# A minibinder for a Flavobacteriaceae peptidoglycan DD-metalloendopeptidase

The site on this peptidoglycan DD-metalloendopeptidase family protein from Flavobacteriaceae poses a mixed chemical problem. Aliphatic side chains on strands and loops lie beside a histidine and several carboxylates, so a binder has to cover nonpolar surface while accommodating nearby charge.

Target sequence: MDTKKFYPLNDTGLIRNCDPKGCGHFGASRGDHTHRGIDFITSPLQVIKAPFDCKIVRYGYPYSDDPSFRLFEVRGMGEYSKYSAKVFYLNPLHDVGDSFKKGEPFAISDDVRRRHGGDITVHVHFELYIDGKLVDPTEYFNSIKV

Starting binder, 68 residues: MEVLFEAVDNLSDDEFLELVARVKYEFEKSFAKGPREEYRRYFEEFLRRSNNPIVKKYVRRILRDYYQ

Backbone model:
Amino acid sequence: MDTKKFYPLNDTGLIRNCDPKGCGHFGASRGDHTHRGIDFITSPLQVIKAPFDCKIVRYGYPYSDDPSFRLFEVRGMGEYSKYSAKVFYLNPLHDVGDSFKKGEPFAISDDVRRRHGGDITVHVHFELYIDGKLVDPTEYFNSIKV
Amino acid sequence: MEVLFEAVDNLSDDEFLELVARVKYEFEKSFAKGPREEYRRYFEEFLRRSNNPIVKKYVRRILRDYYQ
């Protein structure tokens, strides 16, 4: 329904397939729960792009027992104001309160293998929210490939 | 690091950001002995050479966080 398209965070739109630690698509099994977003394939220390015009609103932690991994939340701005997102396994270039345009560099990827071992695909995890409700982000990106 | 400065003018903006991130990563691995002045000089040179506001803001944040 929404005709607005997001910029693929990793430029390529390549999505984690399945590896011994799981699959990268929204809704993939995680045992007693399902995957809450989609996983963009990255190299470590790769520039990651803003999916839409947005502002950083919070830094957080994906793992309570390992604060060396970070997430951050963004709120959409302008025509993207109904969207918010959480992005995991990366470090923002700038501070809370700073803004980015769609497609602009906004973070540097980390290396999730530090947590899960060498058989996980290195990736950045992306969750999309509309009016606070988690939704499948897949159809909002122009060039997603598995 | 001196050879990397010679090549900086030929890097795309993304390549330059990734270079800064890699230097920051290497600096942080050595941080146990405190912030080394050599790394401060690298970040100051990156700041001087870039014309991109995103790169400049990122480098200024690194200098603020580690050398203030």

All structures and binding effects here are computed predictions, not experimental measurements.

Binder helix 2 initially lies against target L45, Q46, V47, L93, P105 and I108. Helix 4 meets target L93 and H94 and reaches the acidic D95, D98 and E104. Substitutions always refer to the binder.

## Mutant 1

R36F+S50A+R61K is predicted to be beneficial. In helix 4, R61 hydrogen-bonds to target Y59 and the P92 backbone, touches L93 and H94, and forms a salt bridge with D95. Lysine keeps the positive charge but only rests against H94 and D95. Positions 36 (helix 3) and 50 (a loop) have no persistent target contact before or after. The contacts do not explain the gain, and no single substitution can claim it. All three are carried forward.

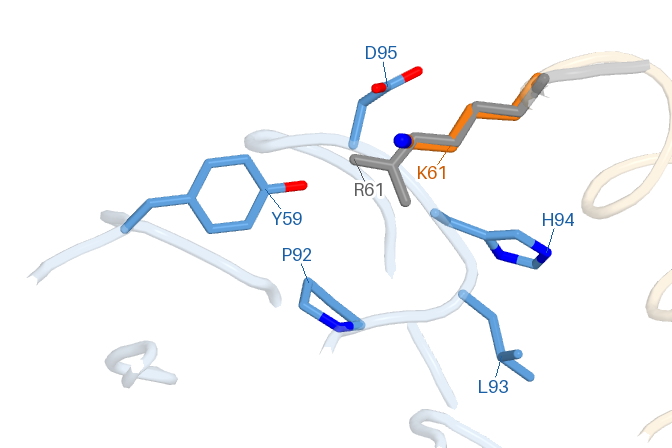
R61K beside target Y59, P92, L93, H94 and D95, with the old side chain gray, the new one orange and target residues blue. These views use one predicted model apiece and draw its polar contacts as dashes; the discussion ignores those that don't recur across predictions.

## Mutant 2

Adding D14V+F31D+E38K is also predicted to be beneficial. In helix 2, D14 touches target V47 and pairs with K49, but sits near the like-charged target D11. Valine keeps only the V47 contact. Removing the repulsion and offering a nonpolar partner may outweigh the lost salt bridge, although positions 31 (a loop) and 38 (helix 3), both away from the target, could contribute. With these three retained, this is the best design so far.

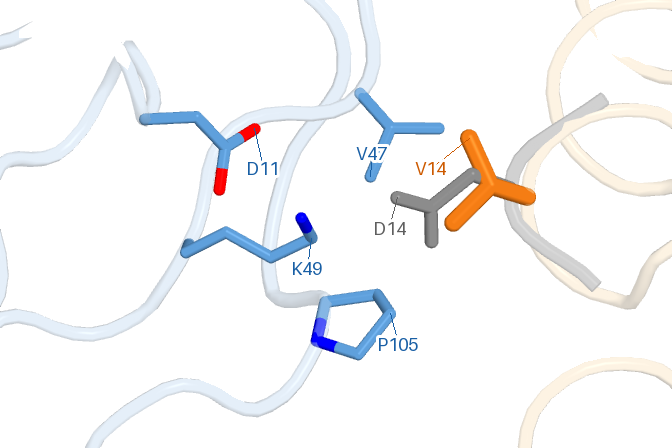
D14V near target D11, V47, K49 and P105.

## Mutant 3

F16R+K29N+K33A is predicted to be deleterious relative to mutant 2. None of these positions, in helix 2 and the following loop, steadily touches the target in either design. Replacing phenylalanine with a charged residue might disturb the binder's own packing, but the interface offers no explanation. The substitutions are dropped.

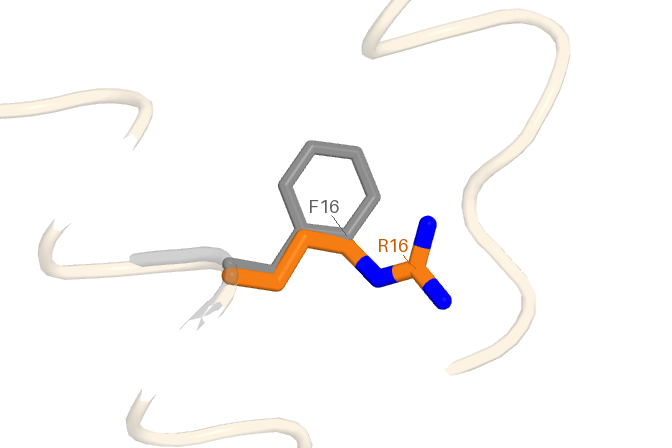
F16R, with no target residue close enough to draw.

## Mutant 4

E6D+G34F+K57R is predicted to be strongly deleterious, leaving no reliable binding pose. In helix 4, K57 lies against target H94 and forms a salt bridge with D98. Arginine preserves the charge, though its broad guanidinium may fit differently. E6 (helix 1) and G34 make no lasting target contact, but losing a flexible loop glycine could equally be responsible.

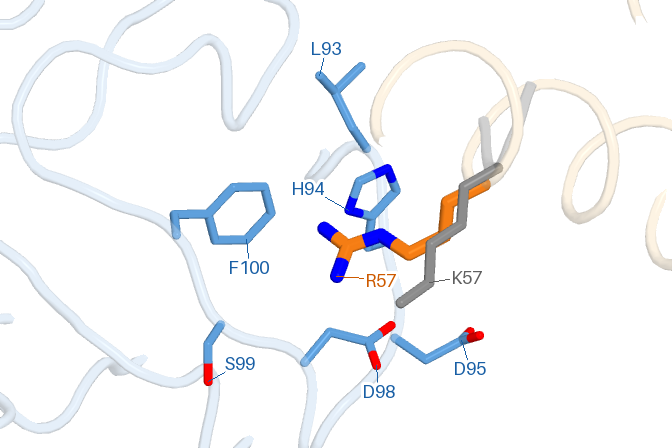
K57R overlaid on the earlier pose, near target H94, D95 and D98.

## Mutant 5

For E18L+A21V+I54L, the predicted effect is strongly deleterious, and the binder's placement becomes uncertain. In the best design so far, E18 touches target Q46 and V47 and hydrogen-bonds to the V47 backbone, which a leucine side chain cannot do. A21 sits against target I108. I54 contacts target H94 and E104, with its own backbone hydrogen-bonded to H94. Valine and leucine keep these two positions nonpolar but alter their shape.

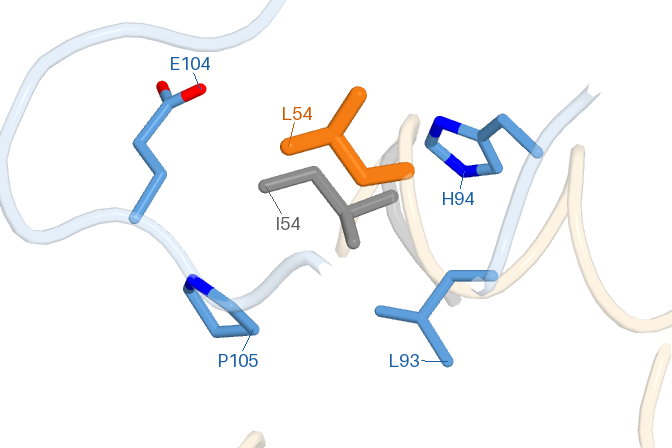
I54L overlaid on the earlier pose, beside target L93, H94, E104 and P105.

## Mutant 6

A21V+Y58V+R64I is predicted to be strongly deleterious, with no well-defined complex. It adds bulk facing target I108, removes the ring that covers L93, and takes away the charge that pairs with D95. It also introduces three β-branched residues, which helices generally accommodate less readily.

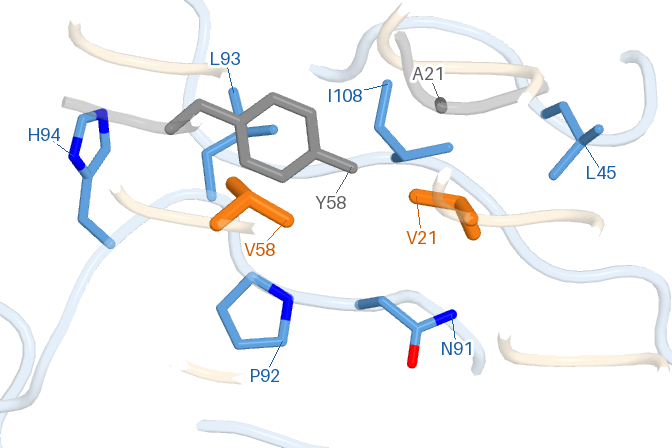
A21V and Y58V with target L45, L93, H94 and I108.

## Mutant 7

L17Q+I54Y+K57I is predicted to be strongly deleterious, and the binder docks differently. L17 normally nestles among target V47, L93 and P105, whereas Q17 touches L45 and hydrogen-bonds to the S109 backbone. Y54 leaves H94 and E104 to occupy the patch that L17 held, while I57 meets L93 with no salt bridge to D98. My inference is that this nonpolar patch favors a hydrophobic partner and takes the tyrosine once position 17 turns polar.

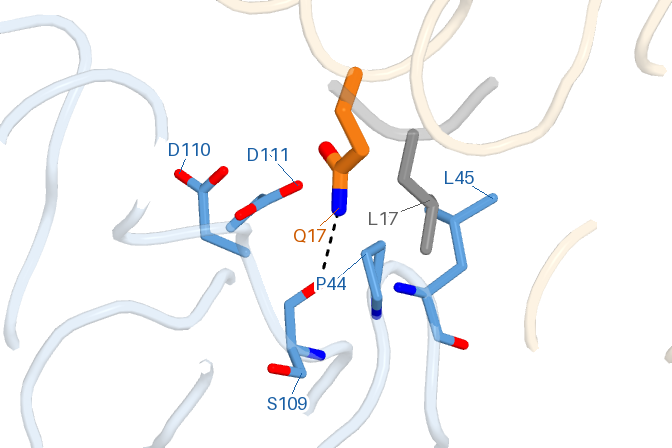
L17Q with the old binder overlaid on the new pose, near target P44, L45 and S109.

## Mutant 8

The combination E6D+F16R+F27Y is predicted to be deleterious. These positions in helices 1 and 2 stay off the target, so contacts cannot account for the loss. F16R is shared with mutant 3, making it a suspect without isolating it. E6D appears here without the pose dissolving, so it probably does not explain mutant 4 alone.

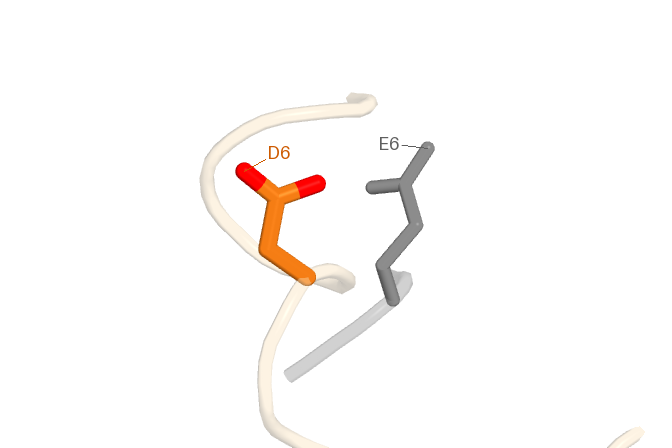
E6D, with no target residue within drawing range.

## Mutant 9

With A21L+Y25I+K57I, the prediction is strongly deleterious and no dependable pose emerges. Leucine needs more room than alanine against target I108, isoleucine replaces the flat ring lying on L45, and position 57 loses its charge for D98. Nonpolar side chains alone are apparently not enough.

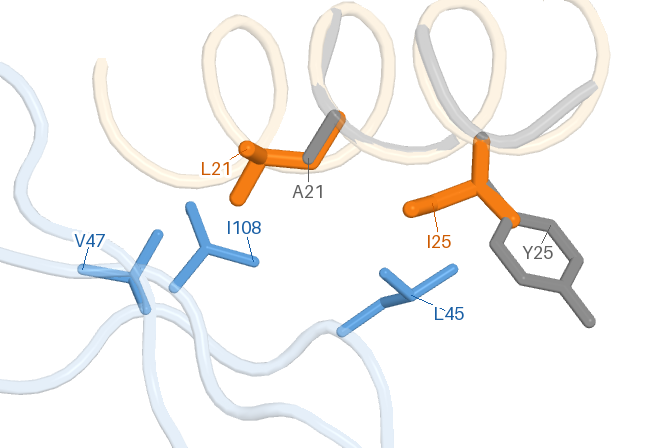
A21L and Y25I overlaid on the earlier pose, with target L45, V47 and I108.

## Mutant 10

R22I+I54R+K61H is predicted to be strongly deleterious, and the docking is unresolved. R22 in helix 2 lies on target L45, which a shorter, branched isoleucine may reach poorly. Arginine at 54 could in principle pair with target E104, but sacrifices a compact nonpolar contact. Histidine at 61 offers less reach and little charge beside target D95.

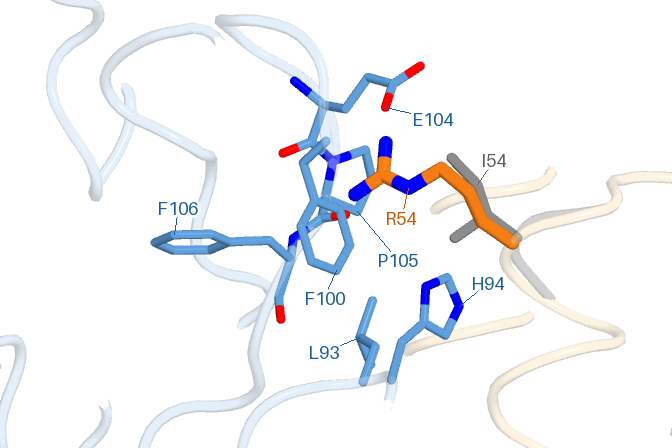
I54R overlaid on the earlier pose, near target H94, F100 and E104.

## Mutant 11

L17I+Y58F+R64I is predicted to be deleterious, though less so than mutant 10. I17 still contacts target V47, L93 and P105, and F58 still covers L93, so these conservative replacements preserve the arrangement. I64 loses the salt bridge to target D95 and gains nothing in return. That is the most visible explanation, although subtler packing changes at 17 or 58 may contribute.

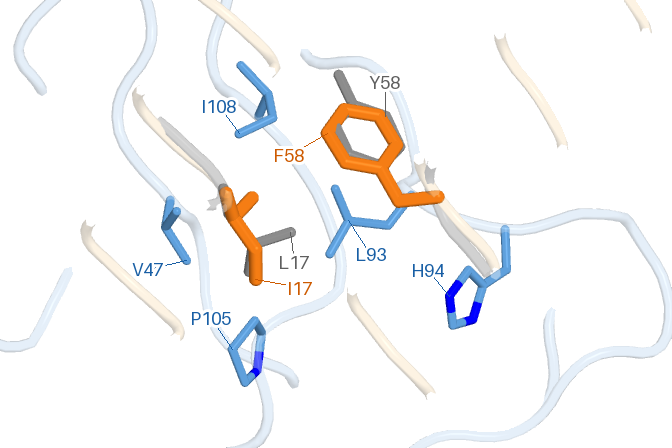
L17I and Y58F with target V47, L93, H94, P105 and I108.

## Mutant 12

A strongly deleterious effect is predicted for Y25W+K57T+Y58N, which has no convincing pose. Tryptophan enlarges the ring against target L45. On helix 4, two short polar residues replace the lysine that reaches D98 and the ring that covers L93, plausibly weakening both kinds of contact at once.

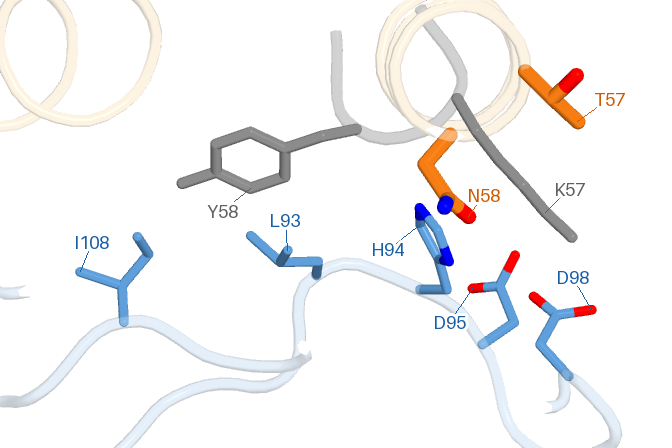
Y58N and K57T overlaid on the earlier pose, near target L93, H94 and D98.

## Mutant 13

V14T+L17F+E18R is predicted to be strongly deleterious, with the binder's position left in doubt. All three original residues touch target V47. Threonine adds a hydroxyl there, phenylalanine may crowd the space leucine fills, and arginine reverses the charge and cannot accept a backbone hydrogen bond as glutamate can.

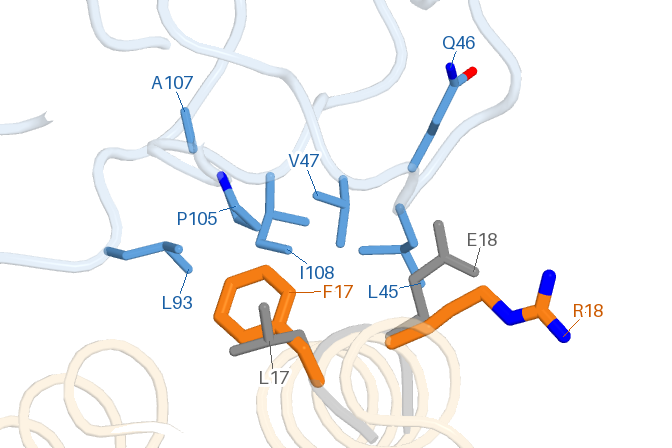
L17F and E18R overlaid on the earlier pose, with target Q46, V47, L93 and P105.

## Mutant 14

The prediction for A21Y+I54E+K57Q is strongly deleterious, again without a settled pose. A large ring replaces the methyl facing target I108. Glutamate at 54 would put negative charge beside target E104 just as position 57 loses its positive charge near D98, an unpromising match for this acidic edge.

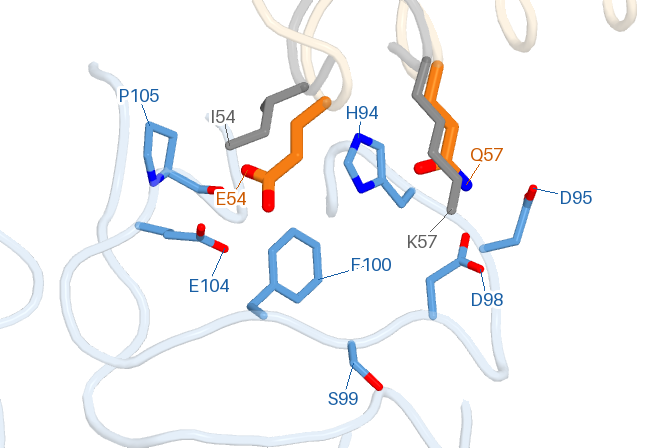
I54E and K57Q overlaid on the earlier pose, near target H94, D98 and E104.

## Mutant 15

V14M+L17K+E18R is predicted to be strongly deleterious and yields no credible complex. Methionine remains nonpolar beside target V47, but lysine would bring a charge into the V47, L93 and P105 patch, where shedding water is costly. E18R recurs from mutant 13, again with other substitutions that obscure its share.

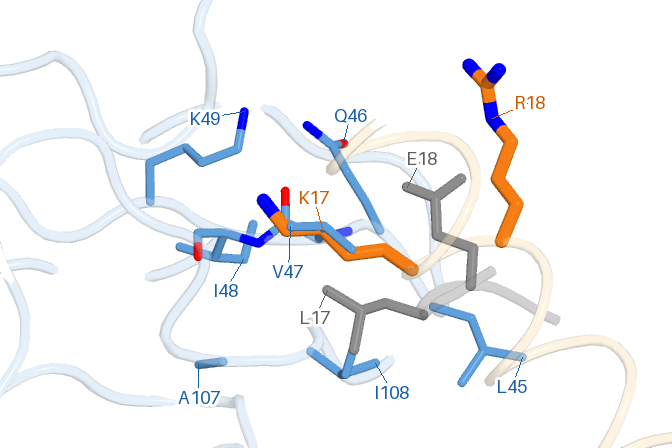
E18R and L17K overlaid on the earlier pose, with target Q46, V47, K49 and I108.

## Mutant 16

Y25F+I54L+K57D is predicted to be strongly deleterious, and the pose is no longer trustworthy. The first two changes are chemically modest, removing a hydroxyl near target L45 and moving a branch near H94. Aspartate at 57 would turn attraction to D98 into repulsion. That seems the likeliest cause, although I54L also appears in mutant 5.

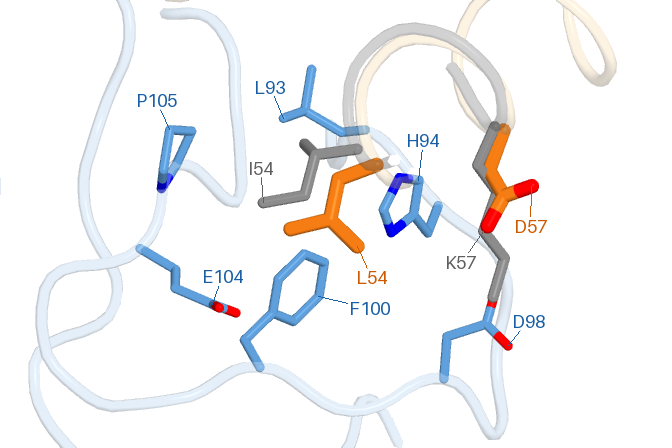
I54L and K57D overlaid on the earlier pose, beside target H94, D98 and E104.

## Mutant 17

For A21F+I54Q+K57R, the predicted effect is strongly deleterious, with no clear docking. Glutamine makes the contact with target H94 and E104 more polar, while arginine retains the charge facing D98. Valine, leucine, tyrosine and now phenylalanine at 21 all accompany a lost pose, suggesting little room against target I108, though none is tested alone.

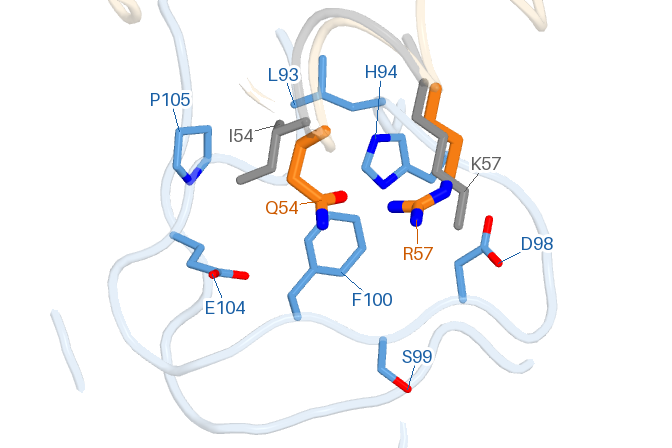
I54Q and K57R overlaid on the earlier pose, near target H94, D98 and E104.

## Mutant 18

E18T+Y58S+R64L is predicted to be strongly deleterious, leaving the placement ambiguous. Threonine may be too short to reach the target V47 backbone, serine covers little of L93, and leucine cannot pair with D95. Mutant 11 stays docked without R64, which points toward 18 or 58 for the additional damage.

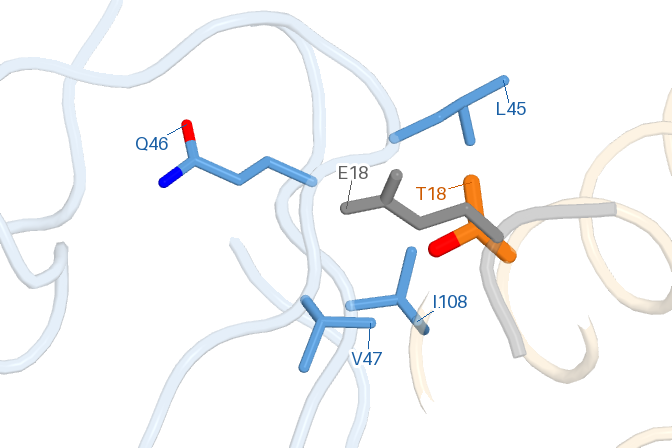
E18T overlaid on the earlier pose, with target L45, Q46, V47 and I108.

## Mutant 19

L17V+K57Q+K61Y is predicted to be strongly deleterious, and no reliable pose remains. Valine probably underfills the target patch that leucine or isoleucine spans. The other substitutions remove two positive charges from the helix facing target H94, D95 and D98.

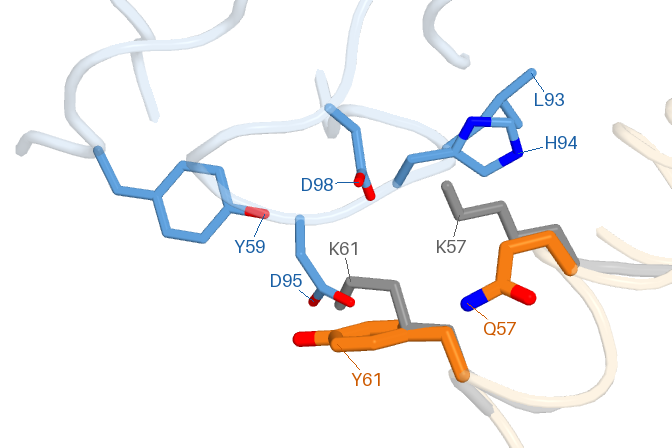
K61Y and K57Q overlaid on the earlier pose, near target Y59, H94, D95 and D98.

## What the target asks of a binder

The best design overall is mutant 2, carrying D14V+F31D+R36F+E38K+S50A+R61K. It has a confidently modelled interface and is predicted to bind far better than the starting design.

Final sequence: MEVLFEAVDNLSDVEFLELVARVKYEFEKSDAKGPFEKYRRYFEEFLRRANNPIVKKYVRKILRDYYQ

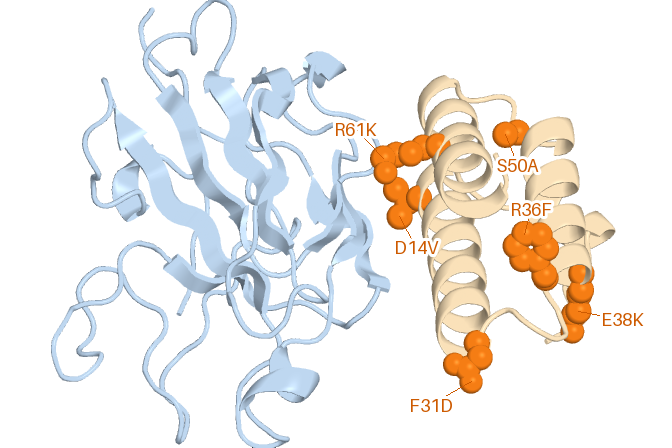
The final complex, with the target pale blue, the binder pale orange and side chains that differ from the start as orange spheres.

Because substitutions come in threes, preferences at individual positions remain inferences. On binder helix 2, the predictions favor valine at 14 against target V47, leucine at 17 among V47, L93 and P105, and glutamate at 18 for the V47 backbone. Position 21 appears to need a small residue against target I108, while R22 and Y25 cover L45.

On helix 4, they favor isoleucine at 54 beside target H94 and E104, and an aromatic ring at 58 over L93. Positive side chains suit the acidic edge, with K57 pairing with target D98, K61 lying against H94 and D95, and R64 pairing with D95.

The predictions argue against bulk at 21, polar residues at 17 or 58, losing the carboxylate at 18, and neutralizing or reversing the charges on helix 4. Even positions away from the target, such as F16, deserve caution.